# Mutating an antibody against the molybdopterin synthase sulfur carrier subunit

The target is the molybdopterin synthase sulfur carrier subunit from Gammaproteobacteria, possibly one domain of it: MAFAMTINVLFFASLKEELGLESMTLDVHDSFCNRAELLELLQNKLGRERIAPLLMENVAIAVNQTIEKADFTVQTGDEVAFLPPITGG

The starting binder is an antibody Fv, with H: for the heavy and L: for the light variable domain, each numbered sequentially from its first residue rather than by an antibody scheme: VH: EVQLVQSGAEVKKPGESLKISCKGSGYTFTNSSIGWVRQMPGEGLEWLGIIYPFDSFTKYSPSFQGQVTISVDKSINTAYLHWSSLKASDTAMYFCARNGFFDLGEDDDEDDDAPWGQGTLVTVSS VL: EIQMTQSPSTLSASVGDRVTITCRASQSIFDDLAWYQQKPGKAPKLLIYKASTLQSGVPSRFSASGSGTEFTLTISGLQPDDFATYYCQQYLTLPYAFGQGTKVEIK

Predicted complex (target, then binder):
Amino acid sequence: MAFAMTINVLFFASLKEELGLESMTLDVHDSFCNRAELLELLQNKLGRERIAPLLMENVAIAVNQTIEKADFTVQTGDEVAFLPPITGG
Amino acid sequence: EVQLVQSGAEVKKPGESLKISCKGSGYTFTNSSIGWVRQMPGEGLEWLGIIYPFDSFTKYSPSFQGQVTISVDKSINTAYLHWSSLKASDTAMYFCARNGFFDLGEDDDEDDDAPWGQGTLVTVSS
Amino acid sequence: EIQMTQSPSTLSASVGDRVTITCRASQSIFDDLAWYQQKPGKAPKLLIYKASTLQSGVPSRFSASGSGTEFTLTISGLQPDDFATYYCQQYLTLPYAFGQGTKVEIK
Repeated sequence: MAFAMTINVLFFASLKEELGLESMTLDVHDSFCNRAELLELLQNKLGRERIAPLLMENVAIAVNQTIEKADFTVQTGDEVAFLPPITGG
Repeated sequence: EVQLVQSGAEVKKPGESLKISCKGSGYTFTNSSIGWVRQMPGEGLEWLGIIYPFDSFTKYSPSFQGQVTISVDKSINTAYLHWSSLKASDTAMYFCARNGFFDLGEDDDEDDDAPWGQGTLVTVSS
Repeated sequence: EIQMTQSPSTLSASVGDRVTITCRASQSIFDDLAWYQQKPGKAPKLLIYKASTLQSGVPSRFSASGSGTEFTLTISGLQPDDFATYYCQQYLTLPYAFGQGTKVEIK
């Protein structure tokens, strides 16, 4: 059995406060995983109650500094950021 | 292969302390939670609590809150169930289990299971 | 916290029988329900997760259905290896909870 490769996950602003985490490293089972798989891995690592804020539809996800509006995949070495709703500027 | 291997059977007296262990292998220990389950002789399964090894977030069944302590040592991929003062009513089989009811992201066929430890029999008698 | 109630507590059956075990949750758990099989002196073995999904390696004579508060486990064509105790477990919210168990005995 081989372990998957690693991605970096970041939590900003109110999400950081609610989770009590600024960042973490997550091992991805395959060479990549989609949004649902990523959230499931986070749930298993942190607990369903703790990640509930991340599941809100108005939370944005950026992969390598690019905001993803639809489903996406991540690969080893990717940086995934969870961002609370952004007020227009 | 994902495995949970528990420490051996214990025979103790009331008032003694005890820490039993559950060592995980074949997966990234901090990517999953460890639950503890009690089964008193001839009875059903009772959920005791859960720990998330990444940061030691722990939740207990209300029935067991304050009676046992769940902890981890991430450096050796091991979770613990600890009593500071055993009672005769603590006599039971204790299981650890990796909680992972997922659609995707599993390793291999055996890793798709929610593996359980083999159990640790704890007998507390005078 | 969520209470899980199984019925029946004990079920007598013969090889080849179709048996059905029911699990009821005190509030909706959607499909976050698992079924386990346990034989004496052994750890429980996962059979079903997400209410109806068969775990890898589990014989197809096992099936399950339900959502919300009512769930069933069915064994079609009971085999000698199936005489055991079965537990449901909710895993929607902590604290998790097991049903009290259903012992399937040989008639």

Structures and outcomes here are all computed: each effect is an interface score from a structure prediction model, and no experiment has confirmed any of them.

## 1. H:Y27F, H:Y52N and H:D107F

Problem: Three heavy-chain loops change at once. In CDR-H2, H:Tyr52 lies against the target's Lys45, Leu46 and Gly47. H:Tyr27 in CDR-H1 and H:Asp107 in CDR-H3 have no steady contact with the target. What happens when they become asparagine, phenylalanine and phenylalanine?

Solution: Predicted binding is reduced, and the starting design stays as the parent. The model finds no placement of the variant that it trusts, so there are no new contacts to read. Asparagine is smaller than tyrosine and has no aromatic ring, so lost packing at position 52 may contribute, but the three mutations can't be separated.

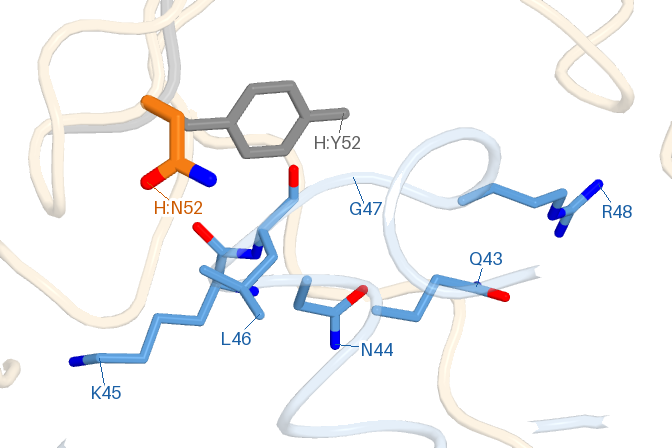
Close-up of H:Y52N near the target's Lys45, Leu46 and Gly47, with the old side chain in gray, the new one in orange and target residues in blue; the variant is laid onto the earlier design's pose. Only one of the repeated predictions is pictured each time, with dashes for its possible hydrogen bonds; the description keeps to bonds found in a majority of the models.

## 2. H:D103E

Problem: H:Asp103, in CDR-H3, sits close to the target's Glu40, and both carry a negative charge. Does the longer glutamate, H:D103E, change anything?

Solution: The modelled interaction is about as strong as before, so the parent is kept. H:Glu103 makes only light contact with the target's Gln43 and Asn44. The mutation preserves the negative charge, which probably explains why so little changes.

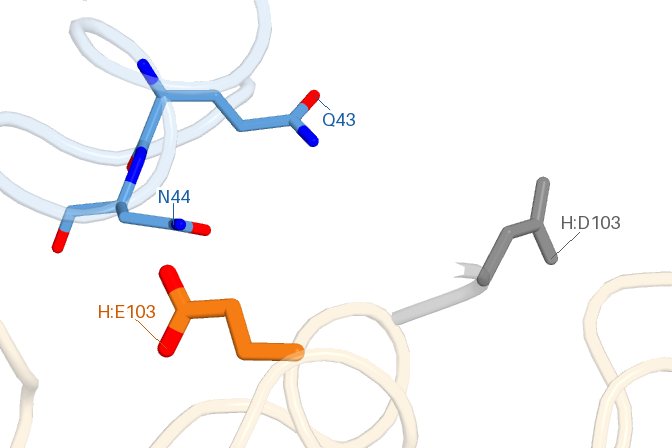
Close-up of H:D103E near the target's Gln43 and Asn44, with the old binder laid onto the new pose.

## 3. H:F54L

Problem: H:Phe54 in CDR-H2 rests on the target's Leu21, Met24, Lys45 and Leu46. Leucine is also hydrophobic, but smaller and not aromatic. Can H:F54L fill the same role?

Solution: The calculation strongly disfavors it, and the parent is unchanged. No reliable pose emerges for the leucine version. Because this is a single mutation, the large predicted loss belongs to it alone. Hydrophobicity by itself seems not to be enough here; the size and flat ring of phenylalanine probably matter too.

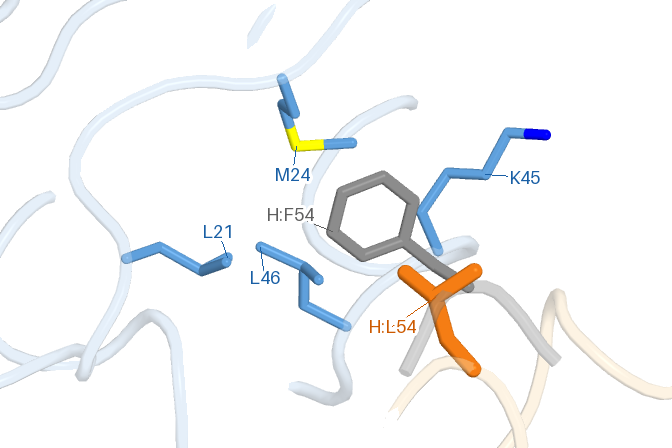
Close-up of H:F54L near the target's Leu21, Met24, Lys45 and Leu46.

## 4. H:T30D, H:D103L and L:L94I

Problem: H:Thr30 in CDR-H1 hydrogen-bonds to the target's Lys45 through its backbone. H:Asp103 is the acidic residue close to Glu40. L:Leu94 in CDR-L3 lies against Glu49 and also reaches it with a backbone hydrogen bond. What do aspartate, leucine and isoleucine do in their places?

Solution: Predicted binding is improved, and all three mutations carry forward into a new parent. H:Asp30 keeps the backbone hydrogen bond and adds a salt bridge to Lys45. H:Leu103 has no steady contact, though the like charge near Glu40 is gone. L:Ile94 still rests on Glu49 but loses its backbone hydrogen bond. The new pairing of opposite charges at Lys45 is a plausible source of the gain, though the round can't isolate it.

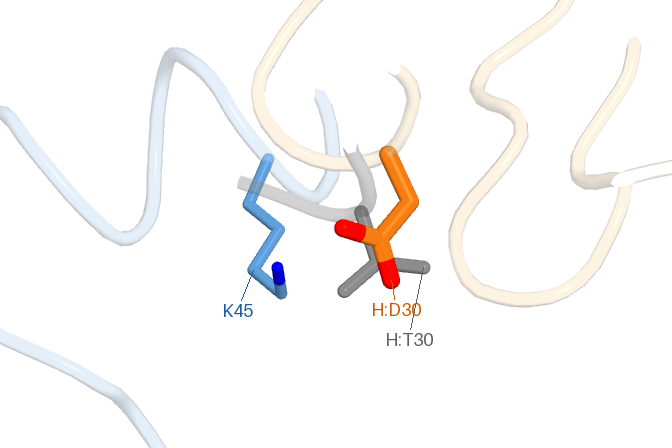
Close-up of H:T30D near the target's Lys45.

## 5. H:F102I, L:Y91K and L:Y96M

Problem: In the parent, H:Phe102 of CDR-H3 makes slight contact with the target's Asn44. Two CDR-L3 tyrosines do more: L:Tyr91 hydrogen-bonds to Arg48 through its backbone, and L:Tyr96 hydrogen-bonds to Glu49. How does the interface take isoleucine, lysine and methionine at these positions?

Solution: The variant is far inferior by the score, so the parent remains. The prediction gives no dependable interface to examine. One likely problem is L:Lys91, which would bring a positive charge close to the positively charged Arg48, but any of the three could be responsible.

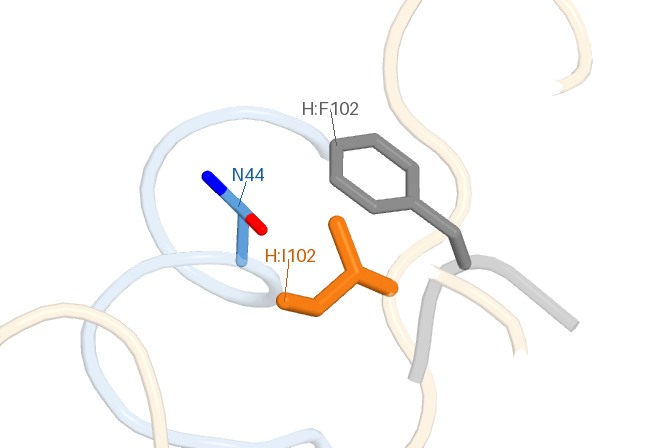
Close-up of H:F102I near the target's Asn44.

## 6. H:F102L, L:T93I and L:Y96D

Problem: H:Phe102 and L:Tyr96 change again, this time to leucine and aspartate. They are joined by L:Thr93, a CDR-L3 residue that grazes the target's Glu49, which becomes isoleucine. In the parent, H:Phe102 lightly touches Asn44 and L:Tyr96 hydrogen-bonds to Glu49. Does this set suit the site?

Solution: The modelled interaction gets weaker, and the parent stands. Once more the model commits to no pose. L:Asp96 would place a negative charge near the negatively charged Glu49, a reasonable suspect in a round that can't assign blame.

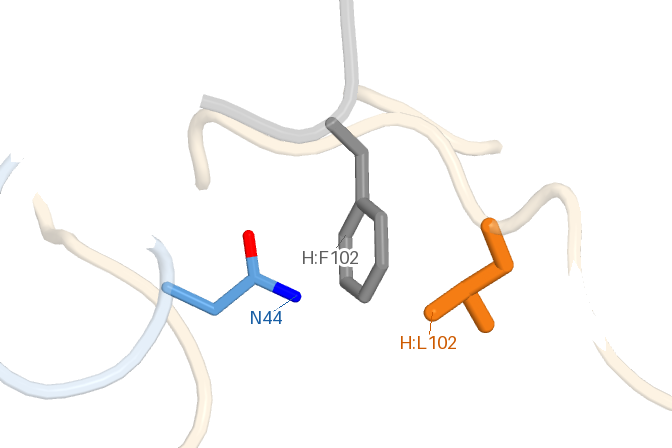
Close-up of H:F102L near the target's Asn44, with the variant laid onto the earlier design's pose.

## 7. H:F54Y, H:F57W and L:F30I

Problem: Two aromatic residues in CDR-H2 are exchanged for other aromatics. H:Phe54 covers the target's Leu21, Met24, Lys45 and Leu46, while H:Phe57 lies against Arg50. In CDR-L1, L:Phe30, which has no steady target contact, becomes isoleucine. What do tyrosine, tryptophan and isoleucine bring?

Solution: The calculation favors the trio, which carries forward as the new parent. H:Tyr54 still sits on Met24, Lys45 and Leu46, though no longer on Leu21. H:Trp57 now lies against Glu49 as well as Arg50, and L:Ile30 remains without steady contact. Tryptophan's larger aromatic surface may account for some of the predicted gain, but the mutations were not tested apart.

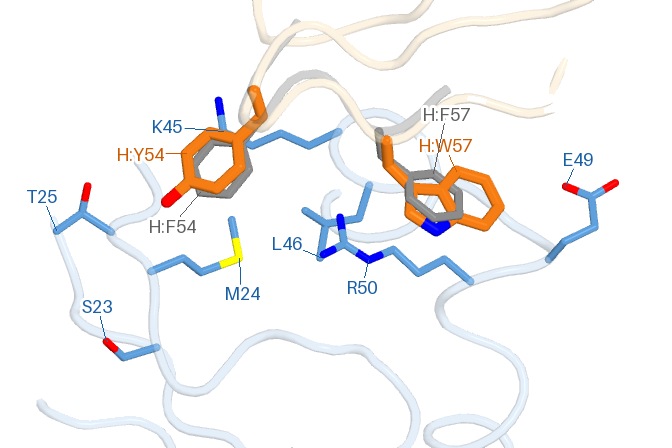
Close-up of H:F54Y and H:F57W near the target's Met24, Lys45, Leu46, Glu49 and Arg50.

## 8. H:F102L, H:L104R and L:L92F

Problem: In the current parent, H:Phe102 rests against the target's Arg48, and its CDR-H3 neighbor H:Leu104 just reaches Glu40. L:Leu92 in CDR-L3 hydrogen-bonds to Arg48 through its backbone. Do leucine, arginine and phenylalanine serve better?

Solution: There is a large predicted loss, and the parent holds its place. H:Arg104 has the opposite charge to Glu40, yet no trustworthy pose appears in which the two could pair. Leucine lacks the aromatic ring of H:Phe102, which may hurt, but the round doesn't show which mutation matters most.

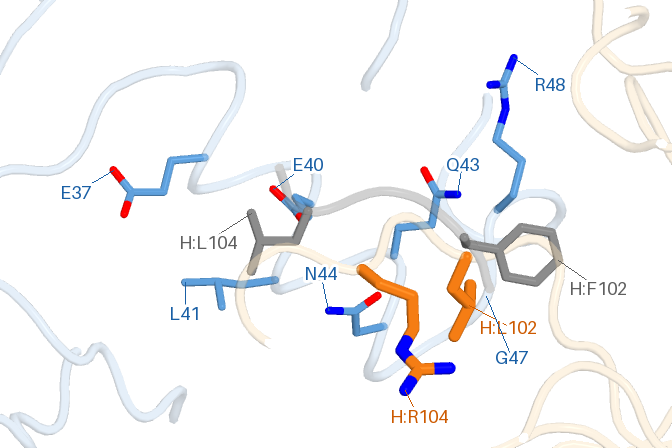
Close-up of H:F102L and H:L104R near the target's Glu40, Asn44 and Arg48.

## 9. H:D108K

Problem: H:Asp108 belongs to the long acidic stretch of CDR-H3 and has no steady contact with the target. Does reversing its charge with H:D108K matter?

Solution: Predicted binding is reduced, and the parent is retained. H:Lys108 has no steady contact either, so the contacts don't explain the result. The charge reversal may act at a distance or within the antibody itself, but that is only a guess.

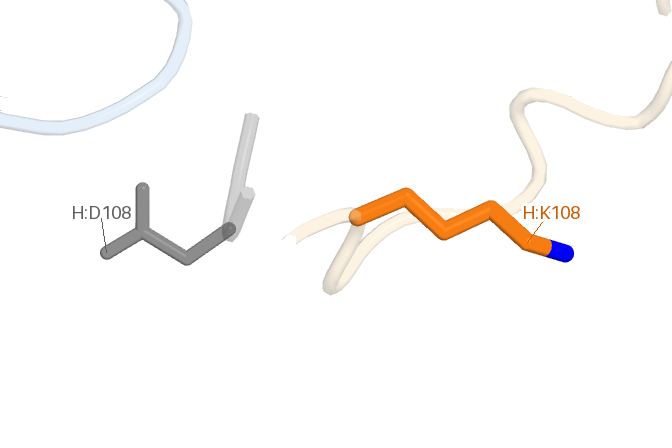
Close-up of H:D108K with the old binder laid onto the new pose; no target residue is close enough to be drawn.

## 10. L:T93S

Problem: L:Thr93 sits at the edge of the contact with the target's Glu49. Serine is slightly smaller and keeps the hydroxyl group. Is L:T93S noticed?

Solution: Hardly: the score is essentially unchanged, and the parent stays. L:Ser93 touches Glu49 as lightly as threonine did, while nearby L:Tyr96 now also lies against Glu49. So small a change in size, with polarity preserved, fits the flat result.

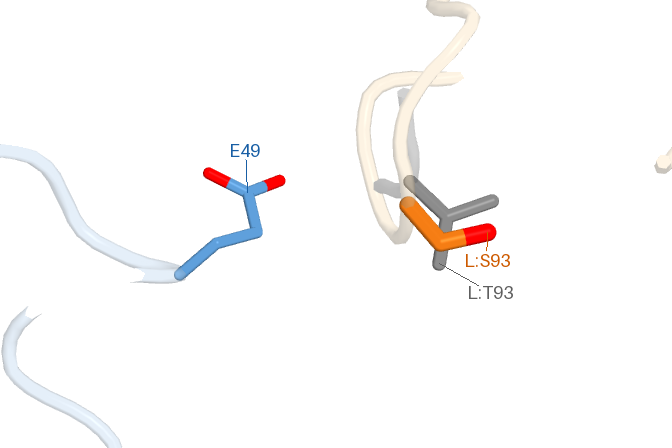
Close-up of L:T93S near the target's Glu49.

## 11. H:D111E

Problem: H:Asp111 is another acidic CDR-H3 residue without steady target contact. What does glutamate do there, as H:D111E?

Solution: Predicted binding is unchanged, and so is the parent. H:Glu111 has no steady contact either. The charge is the same and only the length differs, which probably leaves little to alter.

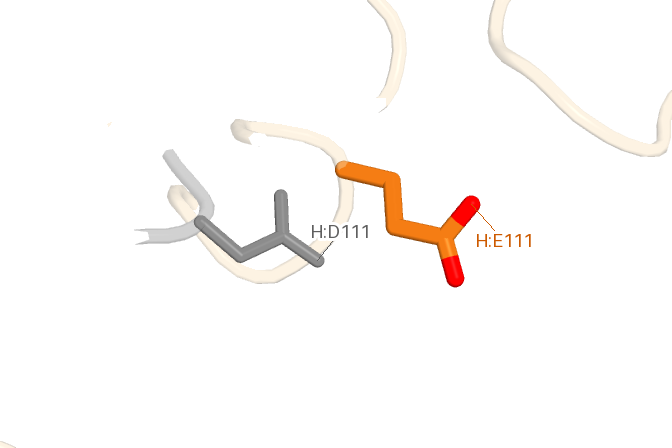
Close-up of H:D111E with the old binder laid onto the new pose; no target residue is close enough to be drawn.

## 12. L:D32N

Problem: L:Asp32 in CDR-L1 forms a salt bridge with the target's Arg48. L:D32N keeps a similar size but removes the negative charge. Does the interface depend on that charge?

Solution: Not measurably by this calculation, which rates the two about equal; the parent is kept. L:Asn32 replaces the salt bridge with a hydrogen bond to Arg48. A polar partner for the arginine may be sufficient at this position.

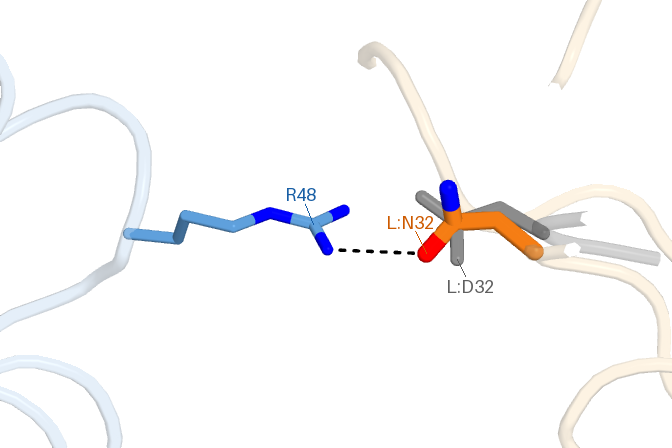
Close-up of L:D32N near the target's Arg48.

## 13. H:Y54E

Problem: H:Tyr54 in CDR-H2 covers the target's Met24, Lys45 and Leu46. Glutamate could in principle pair with the lysine. Is H:Y54E a workable trade for the ring?

Solution: The modelled interaction becomes much weaker, and the parent remains. No convincing pose is found, so a pairing with Lys45 never appears. As a lone mutation, it carries the whole loss. A charged side chain without a ring is probably a poor match for hydrophobic Met24 and Leu46.

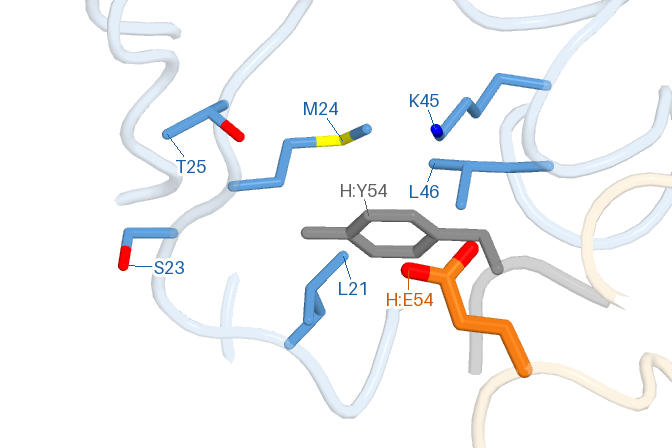
Close-up of H:Y54E near the target's Met24, Lys45 and Leu46.

## 14. H:N31Y, H:D109S and L:L92Q

Problem: H:Asn31 in CDR-H1 hydrogen-bonds to the target's Lys45. L:Leu92 uses its backbone to hydrogen-bond to Arg48, and H:Asp109 in CDR-H3 has no steady contact. What follows from tyrosine, glutamine and serine, respectively?

Solution: The set is inferior by the score, and the parent survives. Yet H:Tyr31 gains contacts: it lies against the target's Phe3, Leu26, Asp27 and Lys45, and its side chain hydrogen-bonds to the backbone of Asp27. L:Gln92 keeps the backbone hydrogen bond, and H:Ser109 still touches nothing steadily. The contacts therefore don't explain the loss, a reminder that more contacts need not mean a better prediction.

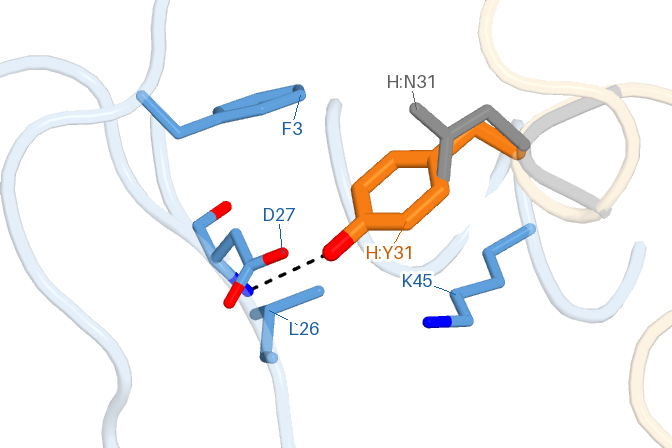
Close-up of H:N31Y near the target's Phe3, Leu26, Asp27 and Lys45.

## 15. H:N31Y, L:Y91F and L:I94Y

Problem: H:N31Y returns with two CDR-L3 partners. H:Asn31 hydrogen-bonds to the target's Lys45, L:Tyr91 hydrogen-bonds to Arg48 through its backbone, and L:Ile94 rests on Glu49. How do tyrosine, phenylalanine and tyrosine fare in their places?

Solution: Predicted binding drops sharply, leaving the parent as it was. This time even the new contacts of H:Tyr31 can't be seen, since the model offers no pose worth trusting. Phenylalanine could still use its backbone at position 91, so the old contacts give no clear reason for the loss.

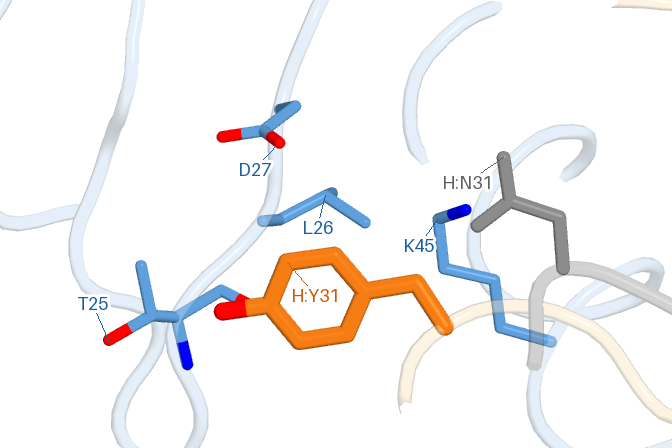
Close-up of H:N31Y near the target's Leu26, Asp27 and Lys45.

## 16. H:S33G

Problem: H:Ser33 in CDR-H1 makes marginal contact with the target's Asn44. H:S33G removes its side chain altogether. What does that do to the interface?

Solution: It brings a predicted gain, and H:S33G joins the parent. H:Gly33 touches Asn44 as faintly as serine did, so the changes lie elsewhere. H:Leu103 now rests on Glu40 and L:Ile94 regains a backbone hydrogen bond to Glu49, while L:Leu92 loses its own to Arg48. The smaller glycine may let neighboring parts of the antibody settle differently.

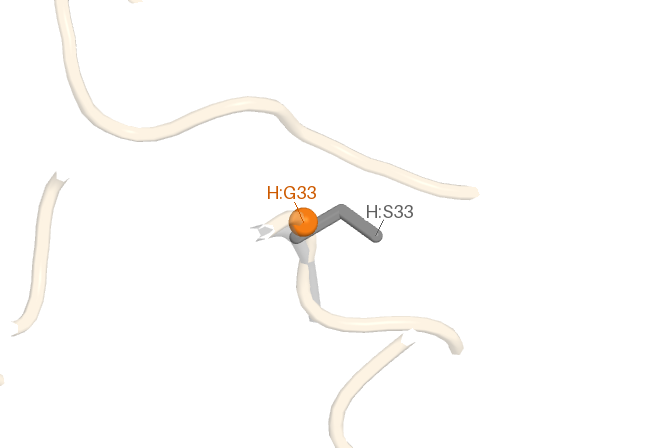
Close-up of H:S33G; no target residue is close enough to be drawn.

## The best design

The round 16 parent is the overall best, with a large predicted improvement over the start. It combines H:T30D, H:S33G, H:F54Y, H:F57W, H:D103L, L:F30I and L:L94I: VH: EVQLVQSGAEVKKPGESLKISCKGSGYTFDNSGIGWVRQMPGEGLEWLGIIYPYDSWTKYSPSFQGQVTISVDKSINTAYLHWSSLKASDTAMYFCARNGFFLLGEDDDEDDDAPWGQGTLVTVSS VL: EIQMTQSPSTLSASVGDRVTITCRASQSIIDDLAWYQQKPGKAPKLLIYKASTLQSGVPSRFSASGSGTEFTLTISGLQPDDFATYYCQQYLTIPYAFGQGTKVEIK

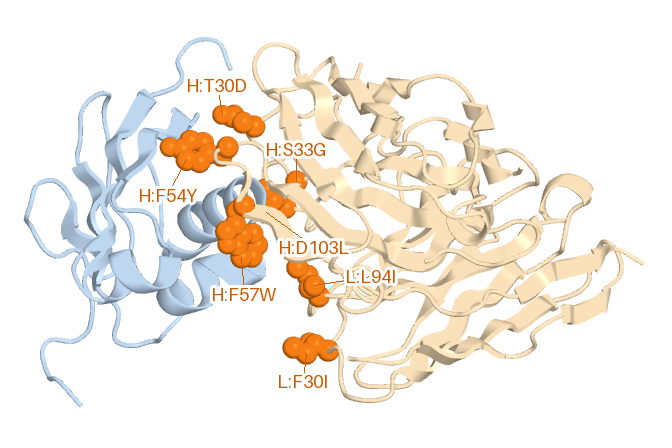
The whole final complex, with the target in pale blue, the binder in pale orange and the side chains that differ from the start as orange spheres.

## What this target wants from a binder

The predictions favor a broad aromatic surface from CDR-H2. Position H:54 has the clearest evidence: phenylalanine and tyrosine both work against Met24, Lys45 and Leu46, while leucine and glutamate, each tested alone, bring large losses. Tryptophan at H:57, against Glu49 and Arg50, and tyrosine at H:52, beside Leu46 and Gly47, fit the same pattern, but were tested only within groups.

Around that surface, the target's charged residues favor polar or oppositely charged partners. Aspartate at H:30 pairs with Lys45, though it arrived with other mutations. H:Asp55 forms a salt bridge with Arg50 and was never varied. At L:32, aspartate and asparagine serve Arg48 about equally well. Asparagine at H:31 looks worth keeping, since both groups containing tyrosine there scored lower.

In CDR-L3, the predictions favor keeping tyrosine at L:91 and L:96, facing Arg48 and Glu49, with isoleucine at L:94. In CDR-H3, they favor keeping H:Phe102, as every group that replaced it lost ground. None of these positions was tested alone. Glycine at H:33 was, and it helped.

What to avoid is clearest at H:54: a smaller aliphatic or an acidic side chain. Lysine at H:108 is also disfavored, for reasons the contacts don't show. Placing like charges against Arg48 or Glu49 looks risky, but that rests on grouped mutations and remains an inference.